The surface this nanobody covers is mostly helical, with a nonpolar patch bordered by lysines, an arginine and several glutamates. It belongs to a TetR-like C-terminal domain-containing protein from Catenibacterium.

Target: MRLLYKIKKDQVYIMNVFHSLNQEEFQDYLSPMIHGLLKMKIEEETQEISIKESDKEFIARFYSYCIVGLLIDWIKDDMKESPELLSDKMSEIMDGCIHRALKRFEIHQN

Starting nanobody: EVQLVESGGGVVQPGGSLRLSCVASRILSPFIVMAWYRQTPGNQRDWLATIASPDLIRYADSVKGRFTVSRDNAKNTVYLQMNSLRPEDTALYYCRDYSYDYWGQGTLVTVSS

Folding the sequences together gives this model.
């Protein structure tokens, strides 16, 4: 994911911000960015799916908590795992799951 | 609190062009994800385009090649350049902030011969 490479590229800056903020402040820094990117992916995938806006927001928030938590742990571990490996794992878990979640919330005329 | 204000709508002939603007009421982080939608009467809002960064932009299939989204962070503004306009592009156009989920009030675009 492009975000992980951007974070790794600016690792010194990000670690300085992380160390200067408490965990809650750092989460408030990350959450809007992650939520926005998840919404971007969801909107792209729902062009032909009828789904309530509130359900899209819930799905985006659901996965954003997972991603933010994993990114914070990765940063706490001094970014030791490669961005590529971490991104690959997250992609394997999320891309299939997000689509499946959207289909389960799809509004159908039965 | 952020307020989004769209502008640039108007009446244009088929084949014409318009540039819409969306100005945010305060400076947004360059990582804030912004999108454009449109709505015709009696229908849901249709997603058109999303911009997260200069190199992360997505378009709905219906507007690829005709519409271009861009951002000027210094002016806190997102643009939608609409080319080769068709009568079916007539709609109320909205911008949206995905990070905090704010909507603008909309700007009307009418394409008529």
């Amino acid at each position: 994911m492009r975000l992980l490479y951007k974070i790794k590229k600016d690792q010194v800056y990000i670690m300085n911000v992380f160390h200067s903020l408490n965990q809650e402040e750092f989460q408030d820094y990350l959450s809007p960015m992650i939520h926005g990117l998840l919404k971007m992916k969801i909107e792209e995938e729902t062009q032909e799916i009828s789904i309530k806006e509130s359900d899209k927001e819930f799905i985006a928030r659901f996965y954003s908590y997972c991603i933010v938590g994993l990114l914070i742990d990765w940063i706490k571990d001094d970014m030791k795992e490669s961005p590529e490996l971490l991104s690959d794992k997250m992609s394997e878990i999320m891309d299939g799951c997000i689509h499946r979640a959207l289909k389960r919330f799809e509004i159908h005329q039965n | 609190e952020v307020q989004l204000v769209e502008s640039g709508g108007g009446v244009v002939q088929p084949g014409g062009s318009l540039r819409l603007s969306c100005v945010a009421s305060r400076i947004l982080s360059p990582f804030i994800v912004m999108a454009w939608y449109r709505q015709t009467p009696g229908n849901q809002r249709d997603w058109l385009a999303t911009i997260a960064s200069p190199d992360l932009i997505r378009y709905a299939d219906s507007v690829k090649g005709r519409f271009t989204v861009s951002r000027d962070n210094a002016k806190n503004t997102v643009y939608l350049q609409m080319n080769s306009l068709r009568p079916e592009d007539t709609a109320l156009y909205y911008c949206r902030d995905y990070s905090y989920d704010y909507w603008g009030q909309g700007t009307l675009v009418t394409v008529s011969s």

All structures and binding verdicts here come from prediction, not experiment. Numbering runs sequentially along each chain rather than following an antibody scheme. Changes are always in the binder, and the residues they contact are the target's.

At the start, the binding loops CDR1 and CDR2 lie against the target's Met33, Leu37 and Met40, while CDR3 reaches from its Pro32 to its Glu57. Each mutant is made from and compared with the current lead, initially this starting design.

## Mutant 1

CDR2's Ile57 grazes the target's Met40, and CDR3's Tyr98 rests against Lys39, Met40 and Glu43. What do Ile57Thr and Tyr98Trp do together?

Result: The mutant is expected to be a much weaker binder, and no reliable pose emerges. Tryptophan may fit poorly, but the two changes cannot be separated.

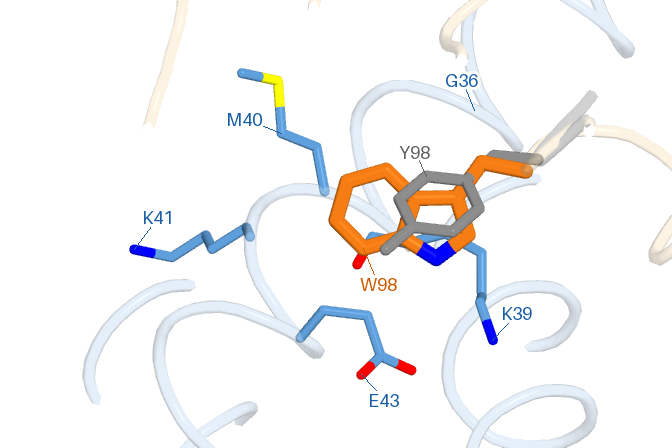
Tyr98Trp (old side chain gray, new orange) overlaid on the lead's pose, with target Lys39, Met40 and Glu43 in blue. Each close-up shows one of several predicted models, with close polar atoms joined by dashes; the description keeps to bonds found in a majority of the models.

## Mutant 2

CDR1's Phe31 contacts Lys6 and Met33. In CDR2, Thr50 meets Met40 and Ala52 brushes Leu37 and Met40, while CDR3's Asp101 sits near the similarly charged Glu57. How does combining Phe31Met, Thr50Tyr, Ala52Leu and Asp101His fare?

Result: Prediction gives a weaker binder, its placement uncertain. Enlarging two residues beside Met40 could crowd the interface.

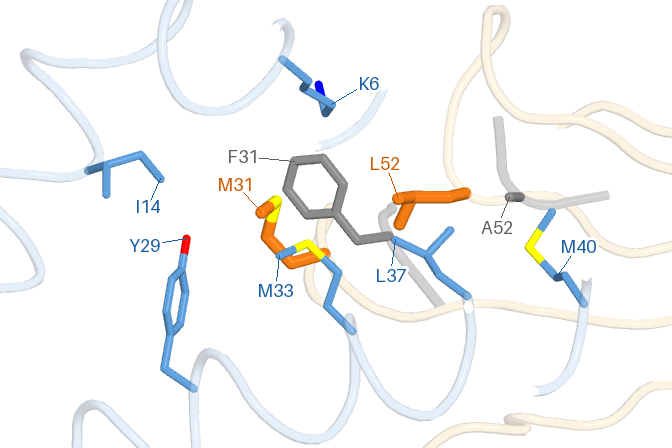
Phe31Met and Ala52Leu with target Lys6, Met33, Leu37 and Met40.

## Mutant 3

CDR1's Val33 lies on Gly36, Leu37 and Met40, and CDR3's Arg96 forms salt bridges with Glu43, Glu53 and Glu57, despite nearby Lys39. What follows from Val33Ile and Arg96Phe, plus Thr50Val at Met40 and Tyr98Asn at Lys39, Met40 and Glu43?

Result: A much weaker binder is expected, without a dependable pose. Phenylalanine cannot form salt bridges, one possible cause among several.

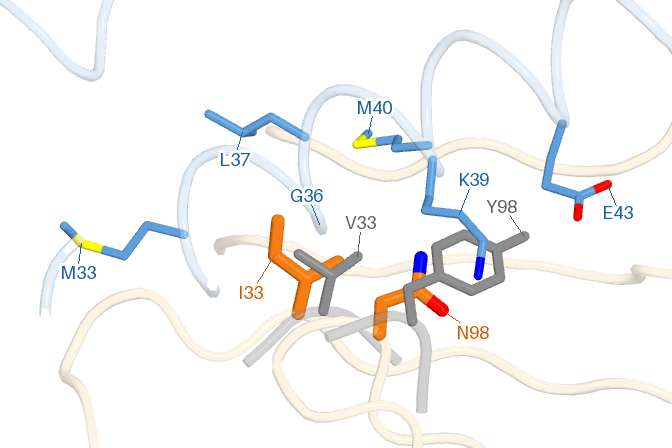
Tyr98Asn and Val33Ile with target Gly36, Leu37, Lys39, Met40 and Glu43.

## Mutant 4

In CDR2, Leu56 touches Arg2 and Met40. Arg58 lies against Met40 and pairs with Glu44, but is also near the positive Arg2. Do Leu56Arg and Arg58Asp help?

Result: This is expected to be a weaker binder. Arg56 finds no lasting contact, and Asp58 brings negative charge to Glu44. These drawbacks apparently outweigh gains elsewhere: Ala52 against Met40, a Ser99 backbone hydrogen bond to His35 and an Asp101 salt bridge to Lys39.

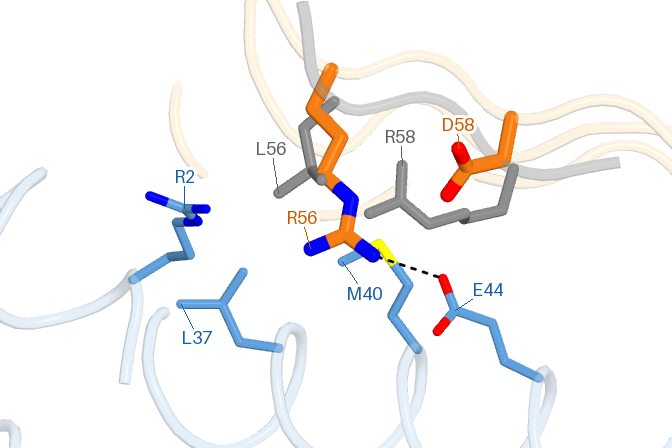
Arg58Asp and Leu56Arg with target Arg2, Met40 and Glu44.

## Mutant 5

Phe31 touches Lys6 and Met33, while Thr50, Leu56 and Tyr98 all touch Met40. What happens with Phe31Tyr, Thr50Arg, Leu56Tyr and Tyr98Trp?

Result: The model points to a much weaker binder and cannot place it with confidence. Every side chain grows, so crowding is plausible.

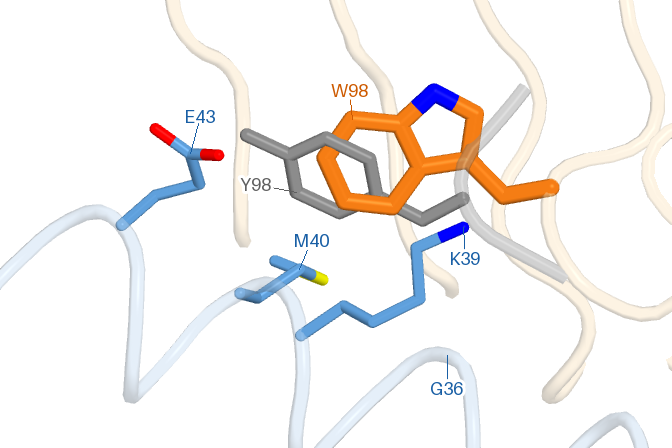
Tyr98Trp with target Gly36, Lys39, Met40 and Glu43.

## Mutant 6

Tyr98 lies against both positive Lys39 and negative Glu43. How does Tyr98Lys do alone?

Result: Expect a much weaker binder, with no trustworthy pose. Lysine could in principle pair with Glu43, but it probably loses the ring's flat packing surface and repels Lys39.

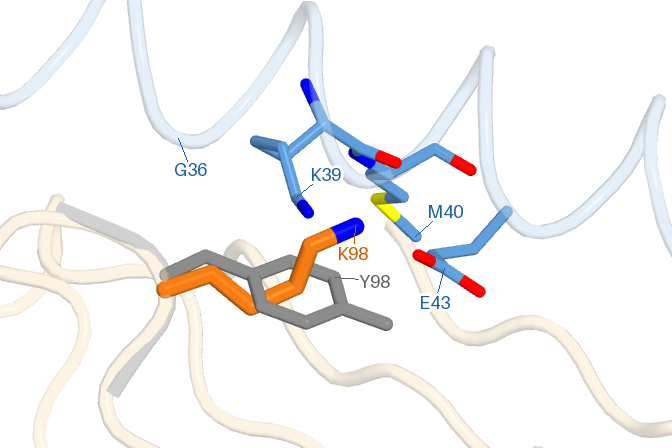
Tyr98Lys overlaid on the lead's pose, with target Lys39, Met40 and Glu43.

## Mutant 7

Leu56 contacts Arg2 and Met40, and Arg96 pairs with the glutamate cluster. What of Leu56Phe with Arg96Phe?

Result: The pair is expected to make a much weaker binder, its position unresolved. Arg96Phe again accompanies a large drop, suggesting that the charge matters, though it is not isolated.

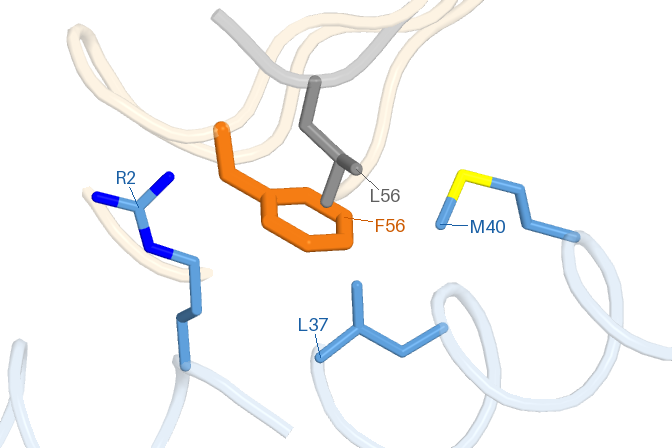
Leu56Phe with target Arg2, Leu37 and Met40.

## Mutant 8

CDR2's Asp55 only skims Arg2, while Tyr98 sits on Lys39, Met40 and Glu43. Where do Asp55Ile and Tyr98Trp lead?

Result: They yield what is expected to be a much weaker binder, lacking a clear pose. Tryptophan has now fared badly with different partner changes, which casts suspicion on its bulk.

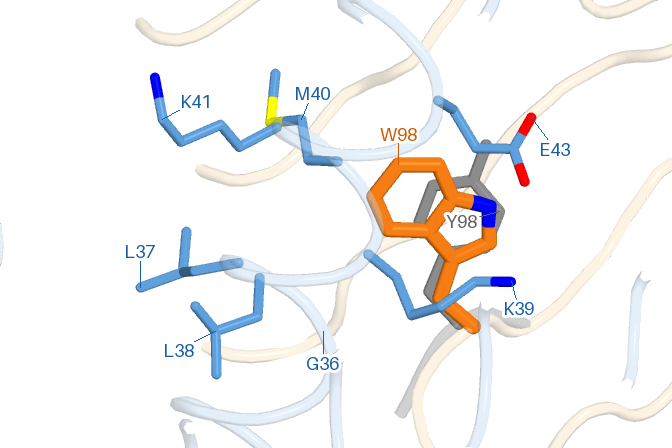
Tyr98Trp overlaid on the lead's pose, with target Gly36, Lys39, Met40 and Glu43.

## Mutant 9

Arginine has a flat tip and a positive charge. Can Tyr98Arg take over the tyrosine's contacts with Lys39, Met40 and Glu43?

Result: A much weaker binder is predicted, with no settled placement. As with lysine, a flexible, charged chain seems a poor substitute for the ring.

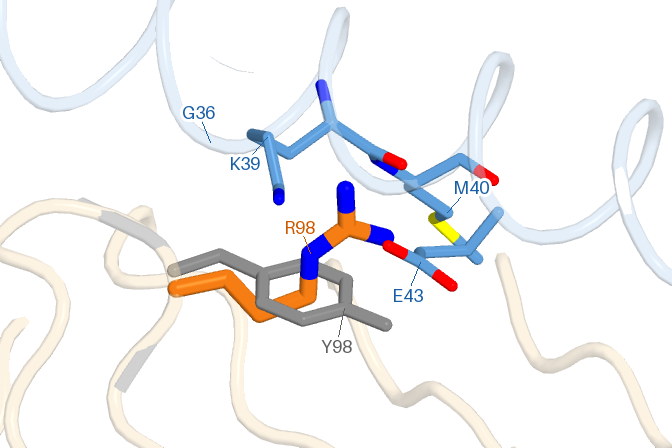
Tyr98Arg overlaid on the lead's pose, with target Lys39, Met40 and Glu43.

## Mutant 10

Arg58 touches Met40 and pairs with Glu44, close to Arg2. What does Arg58Tyr do?

Result: It is expected to give a weaker binder, and the pose is doubtful. The salt bridge is no longer possible, but the stiff ring may also simply fit badly.

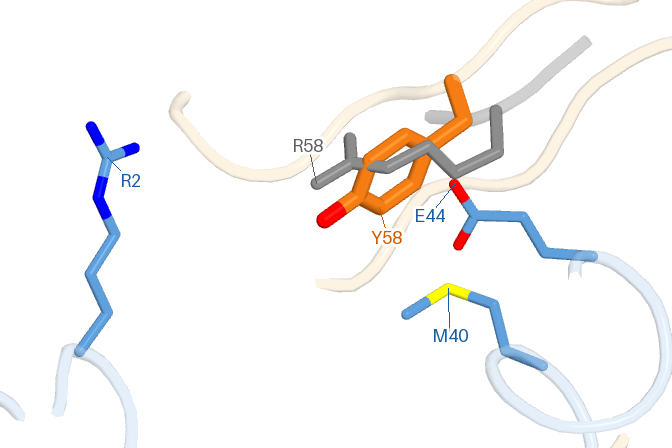
Arg58Tyr with target Arg2, Met40 and Glu44.

## Mutant 11

Beside Tyr98 and its contact with Lys39, Met40 and Glu43, Ser99 touches Pro32 and hydrogen-bonds to its backbone. Can Tyr98Gly and Ser99Phe shift the ring one position along?

Result: The expectation is a much weaker binder, with no credible pose. Glycine removes the packing side chain and may loosen CDR3, and phenylalanine evidently does not compensate.

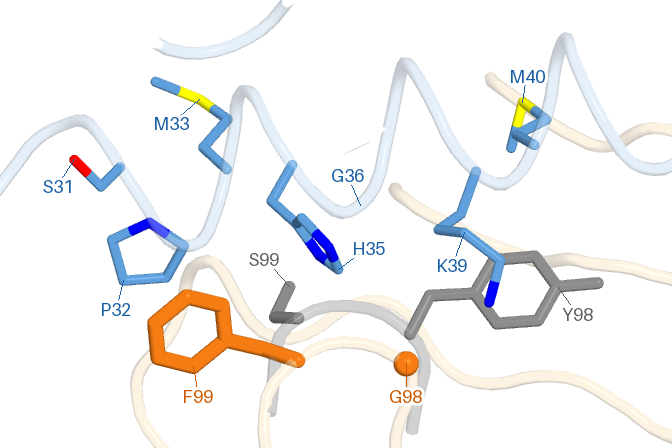
Ser99Phe and Tyr98Gly with target Pro32, Gly36, Lys39 and Met40.

## Mutant 12

Tyr98Glu puts an acid where the ring meets Lys39 and Glu43, and Ser99Thr adds a methyl group beside Pro32. How do they combine?

Result: This mutant is expected to be a weaker binder, and its placement is unreliable. Either charge at position 98 may meet a repelling neighbour, though threonine's share is unknown.

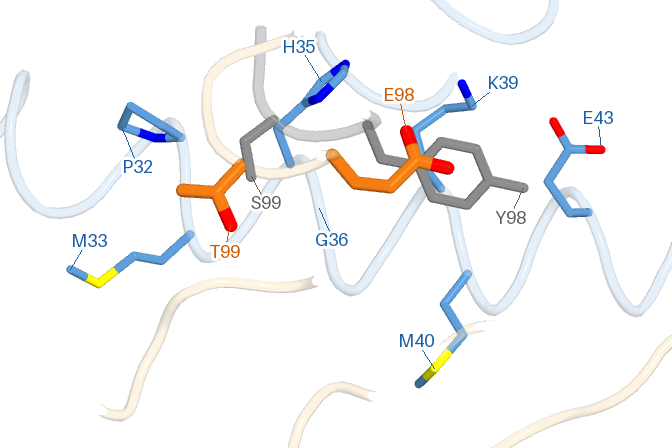
Tyr98Glu and Ser99Thr with target Pro32, Lys39, Met40 and Glu43.

## Mutant 13

CDR3's Tyr100 leans on Pro32, and Tyr98 on Lys39, Met40 and Glu43. What if Tyr100Ala accompanies Tyr98Arg?

Result: A much weaker binder is again expected, with no firm pose. Tyr98Arg does this alone, so little is learned about Tyr100.

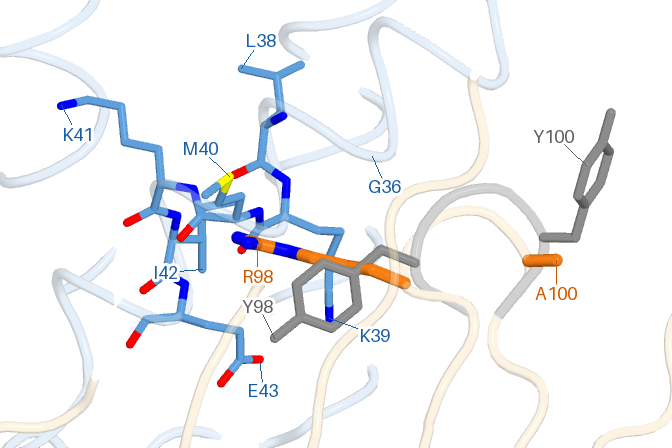
Tyr98Arg and Tyr100Ala overlaid on the lead's pose, with target Lys39, Met40 and Glu43.

## Mutant 14

Val33 sits against the target's Gly36, Leu37 and Met40. How is Val33Glu received?

Result: The single change is expected to make a much weaker binder, which the model cannot dock reliably. Burying a charge on this nonpolar patch probably costs it water without supplying a partner.

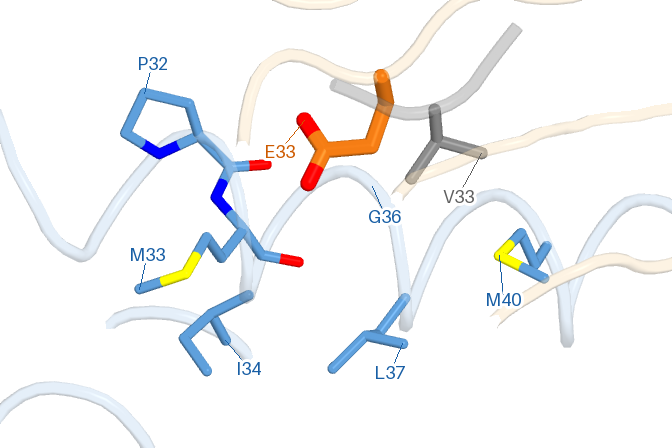
Val33Glu with target Gly36, Leu37 and Met40.

## Mutant 15

Thr50 touches Met40, not far from Glu43 and Glu44. What does Thr50Arg bring?

Result: The prediction is a much weaker binder with an uncertain pose. The space beside Met40 likely suits a compact side chain better than a long, charged one.

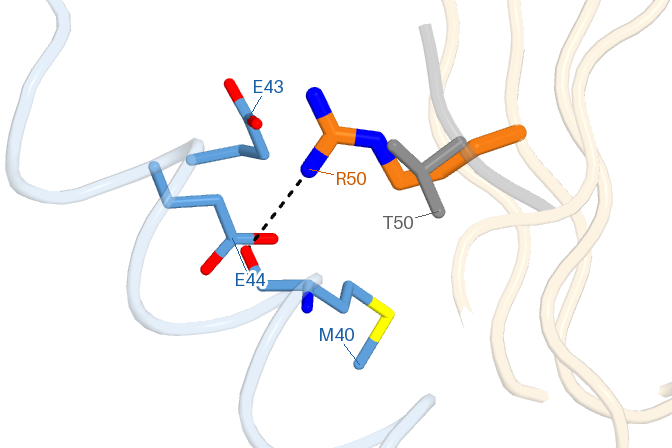
Thr50Arg with target Met40, Glu43 and Glu44.

## Mutant 16

Asp101 lies near the target's Glu57, both negative. What is the effect of Asp101Thr?

Result: The mutant is expected to be a stronger binder and becomes the current lead. Thr101 makes no persistent contact, so relief of repulsion is the likely reason. The binder's framework Tyr37 now packs against Glu43, while Tyr98 loses its packing on Met40 and Glu43, and Ser99 its hydrogen bond to Pro32. Asp101His in mutant 2 also removed the acid, but its companions may have masked any benefit.

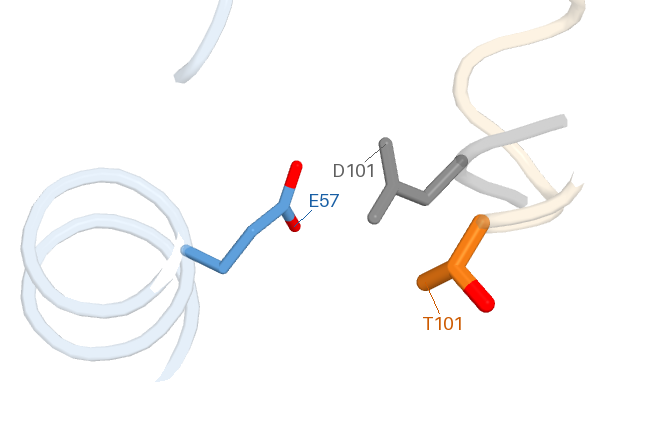
Asp101Thr with target Glu57.

## Mutant 17

In the current lead, Phe31 touches Met33, Leu56 touches Met40 and Ser99 grazes Pro32. Arg58 still meets Met40 and pairs with Glu44, near Arg2. What do Phe31Asn, Leu56Ile, Arg58Ala and Ser99Asn do together?

Result: A stronger binder is expected, and all four changes carry forward. Asn31 lies against Tyr29 and hydrogen-bonds to its backbone, while its own backbone bonds to that of Met33. Ile56 keeps the Met40 contact, and Asn99 settles against Pro32. Ala58 touches Met40 and Glu44, shedding both the salt bridge and the repulsion from Arg2.

No change can be credited alone. The salt bridge appears dispensable here, so aspartate and tyrosine at position 58 may have suffered from their own charge and bulk.

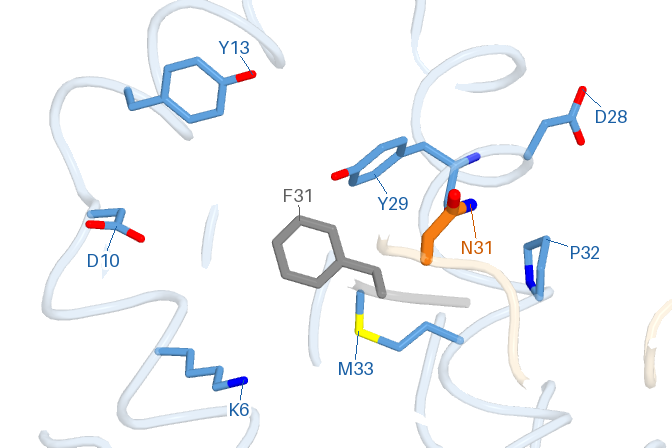
Phe31Asn with target Tyr29, Pro32 and Met33.

## Mutant 18

CDR1's Leu28 has no regular target contact, and CDR2's Ser53 just reaches Lys6. How do Leu28Ile and Ser53Asp fare?

Result: This mutant is expected to be a stronger binder and takes over as the current lead. Ile28 still has no lasting contact. Asp53 forms salt bridges with Lys6 and Lys9, which probably outweigh repulsion from Asp10, although the change is not isolated.

New hydrogen bonds join the binder's Pro30 backbone to Lys6, its Asp55 to Tyr5, and its framework Gln44 to the target's Ile51 backbone. Tyr98 loses a backbone hydrogen bond to His35.

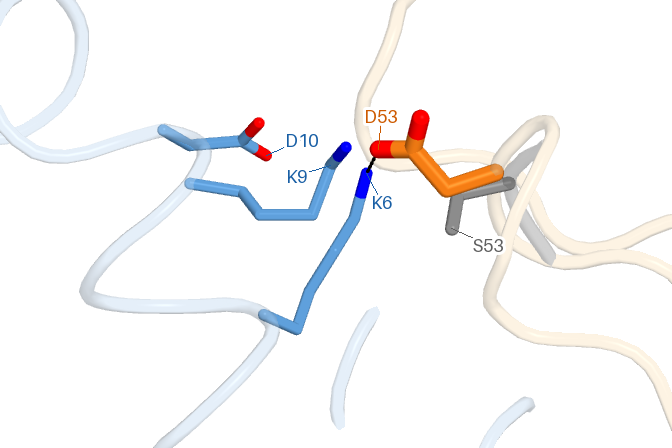
Ser53Asp with target Lys6, Lys9 and Asp10.

## What the predictions favor

Mutant 18 is the best overall, carrying Leu28Ile, Phe31Asn, Ser53Asp, Leu56Ile, Arg58Ala, Ser99Asn and Asp101Thr. It is expected to be a much stronger binder than the start, and its interface is modelled with confidence.

Final nanobody: EVQLVESGGGVVQPGGSLRLSCVASRIISPNIVMAWYRQTPGNQRDWLATIADPDIIAYADSVKGRFTVSRDNAKNTVYLQMNSLRPEDTALYYCRDYNYTYWGQGTLVTVSS

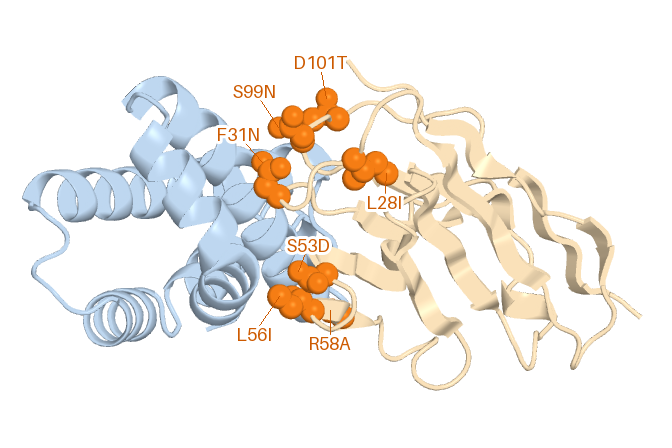
The final complex, target pale blue and binder pale orange, with side chains that differ from the start as orange spheres.

Over the target's Gly36 and Met40, the predictions favor compact, uncharged binder residues: Val33, Thr50, Ile56 and Ala58. They also favor keeping Tyr98, finally resting on Gly36 and Lys39, since every mutant replacing it is predicted to bind more weakly.

Around that centre, they favor complementary charges: binder Asp53 and Asp55 toward Lys9, with Asp53 also reaching Lys6, and Arg96 toward Glu53 and Glu57, with a neutral threonine at 101. Asn31 offers hydrogen bonding to the target's backbone, and Asn99 covers Pro32. The framework's Tyr37, Trp47 and Asp61 stay in place along the target's Glu43, Glu44 and Gln47.

The predictions argue against charge at binder positions 33 and 98, large side chains at 50 and 58, and acids facing the target's Glu44 or Glu57.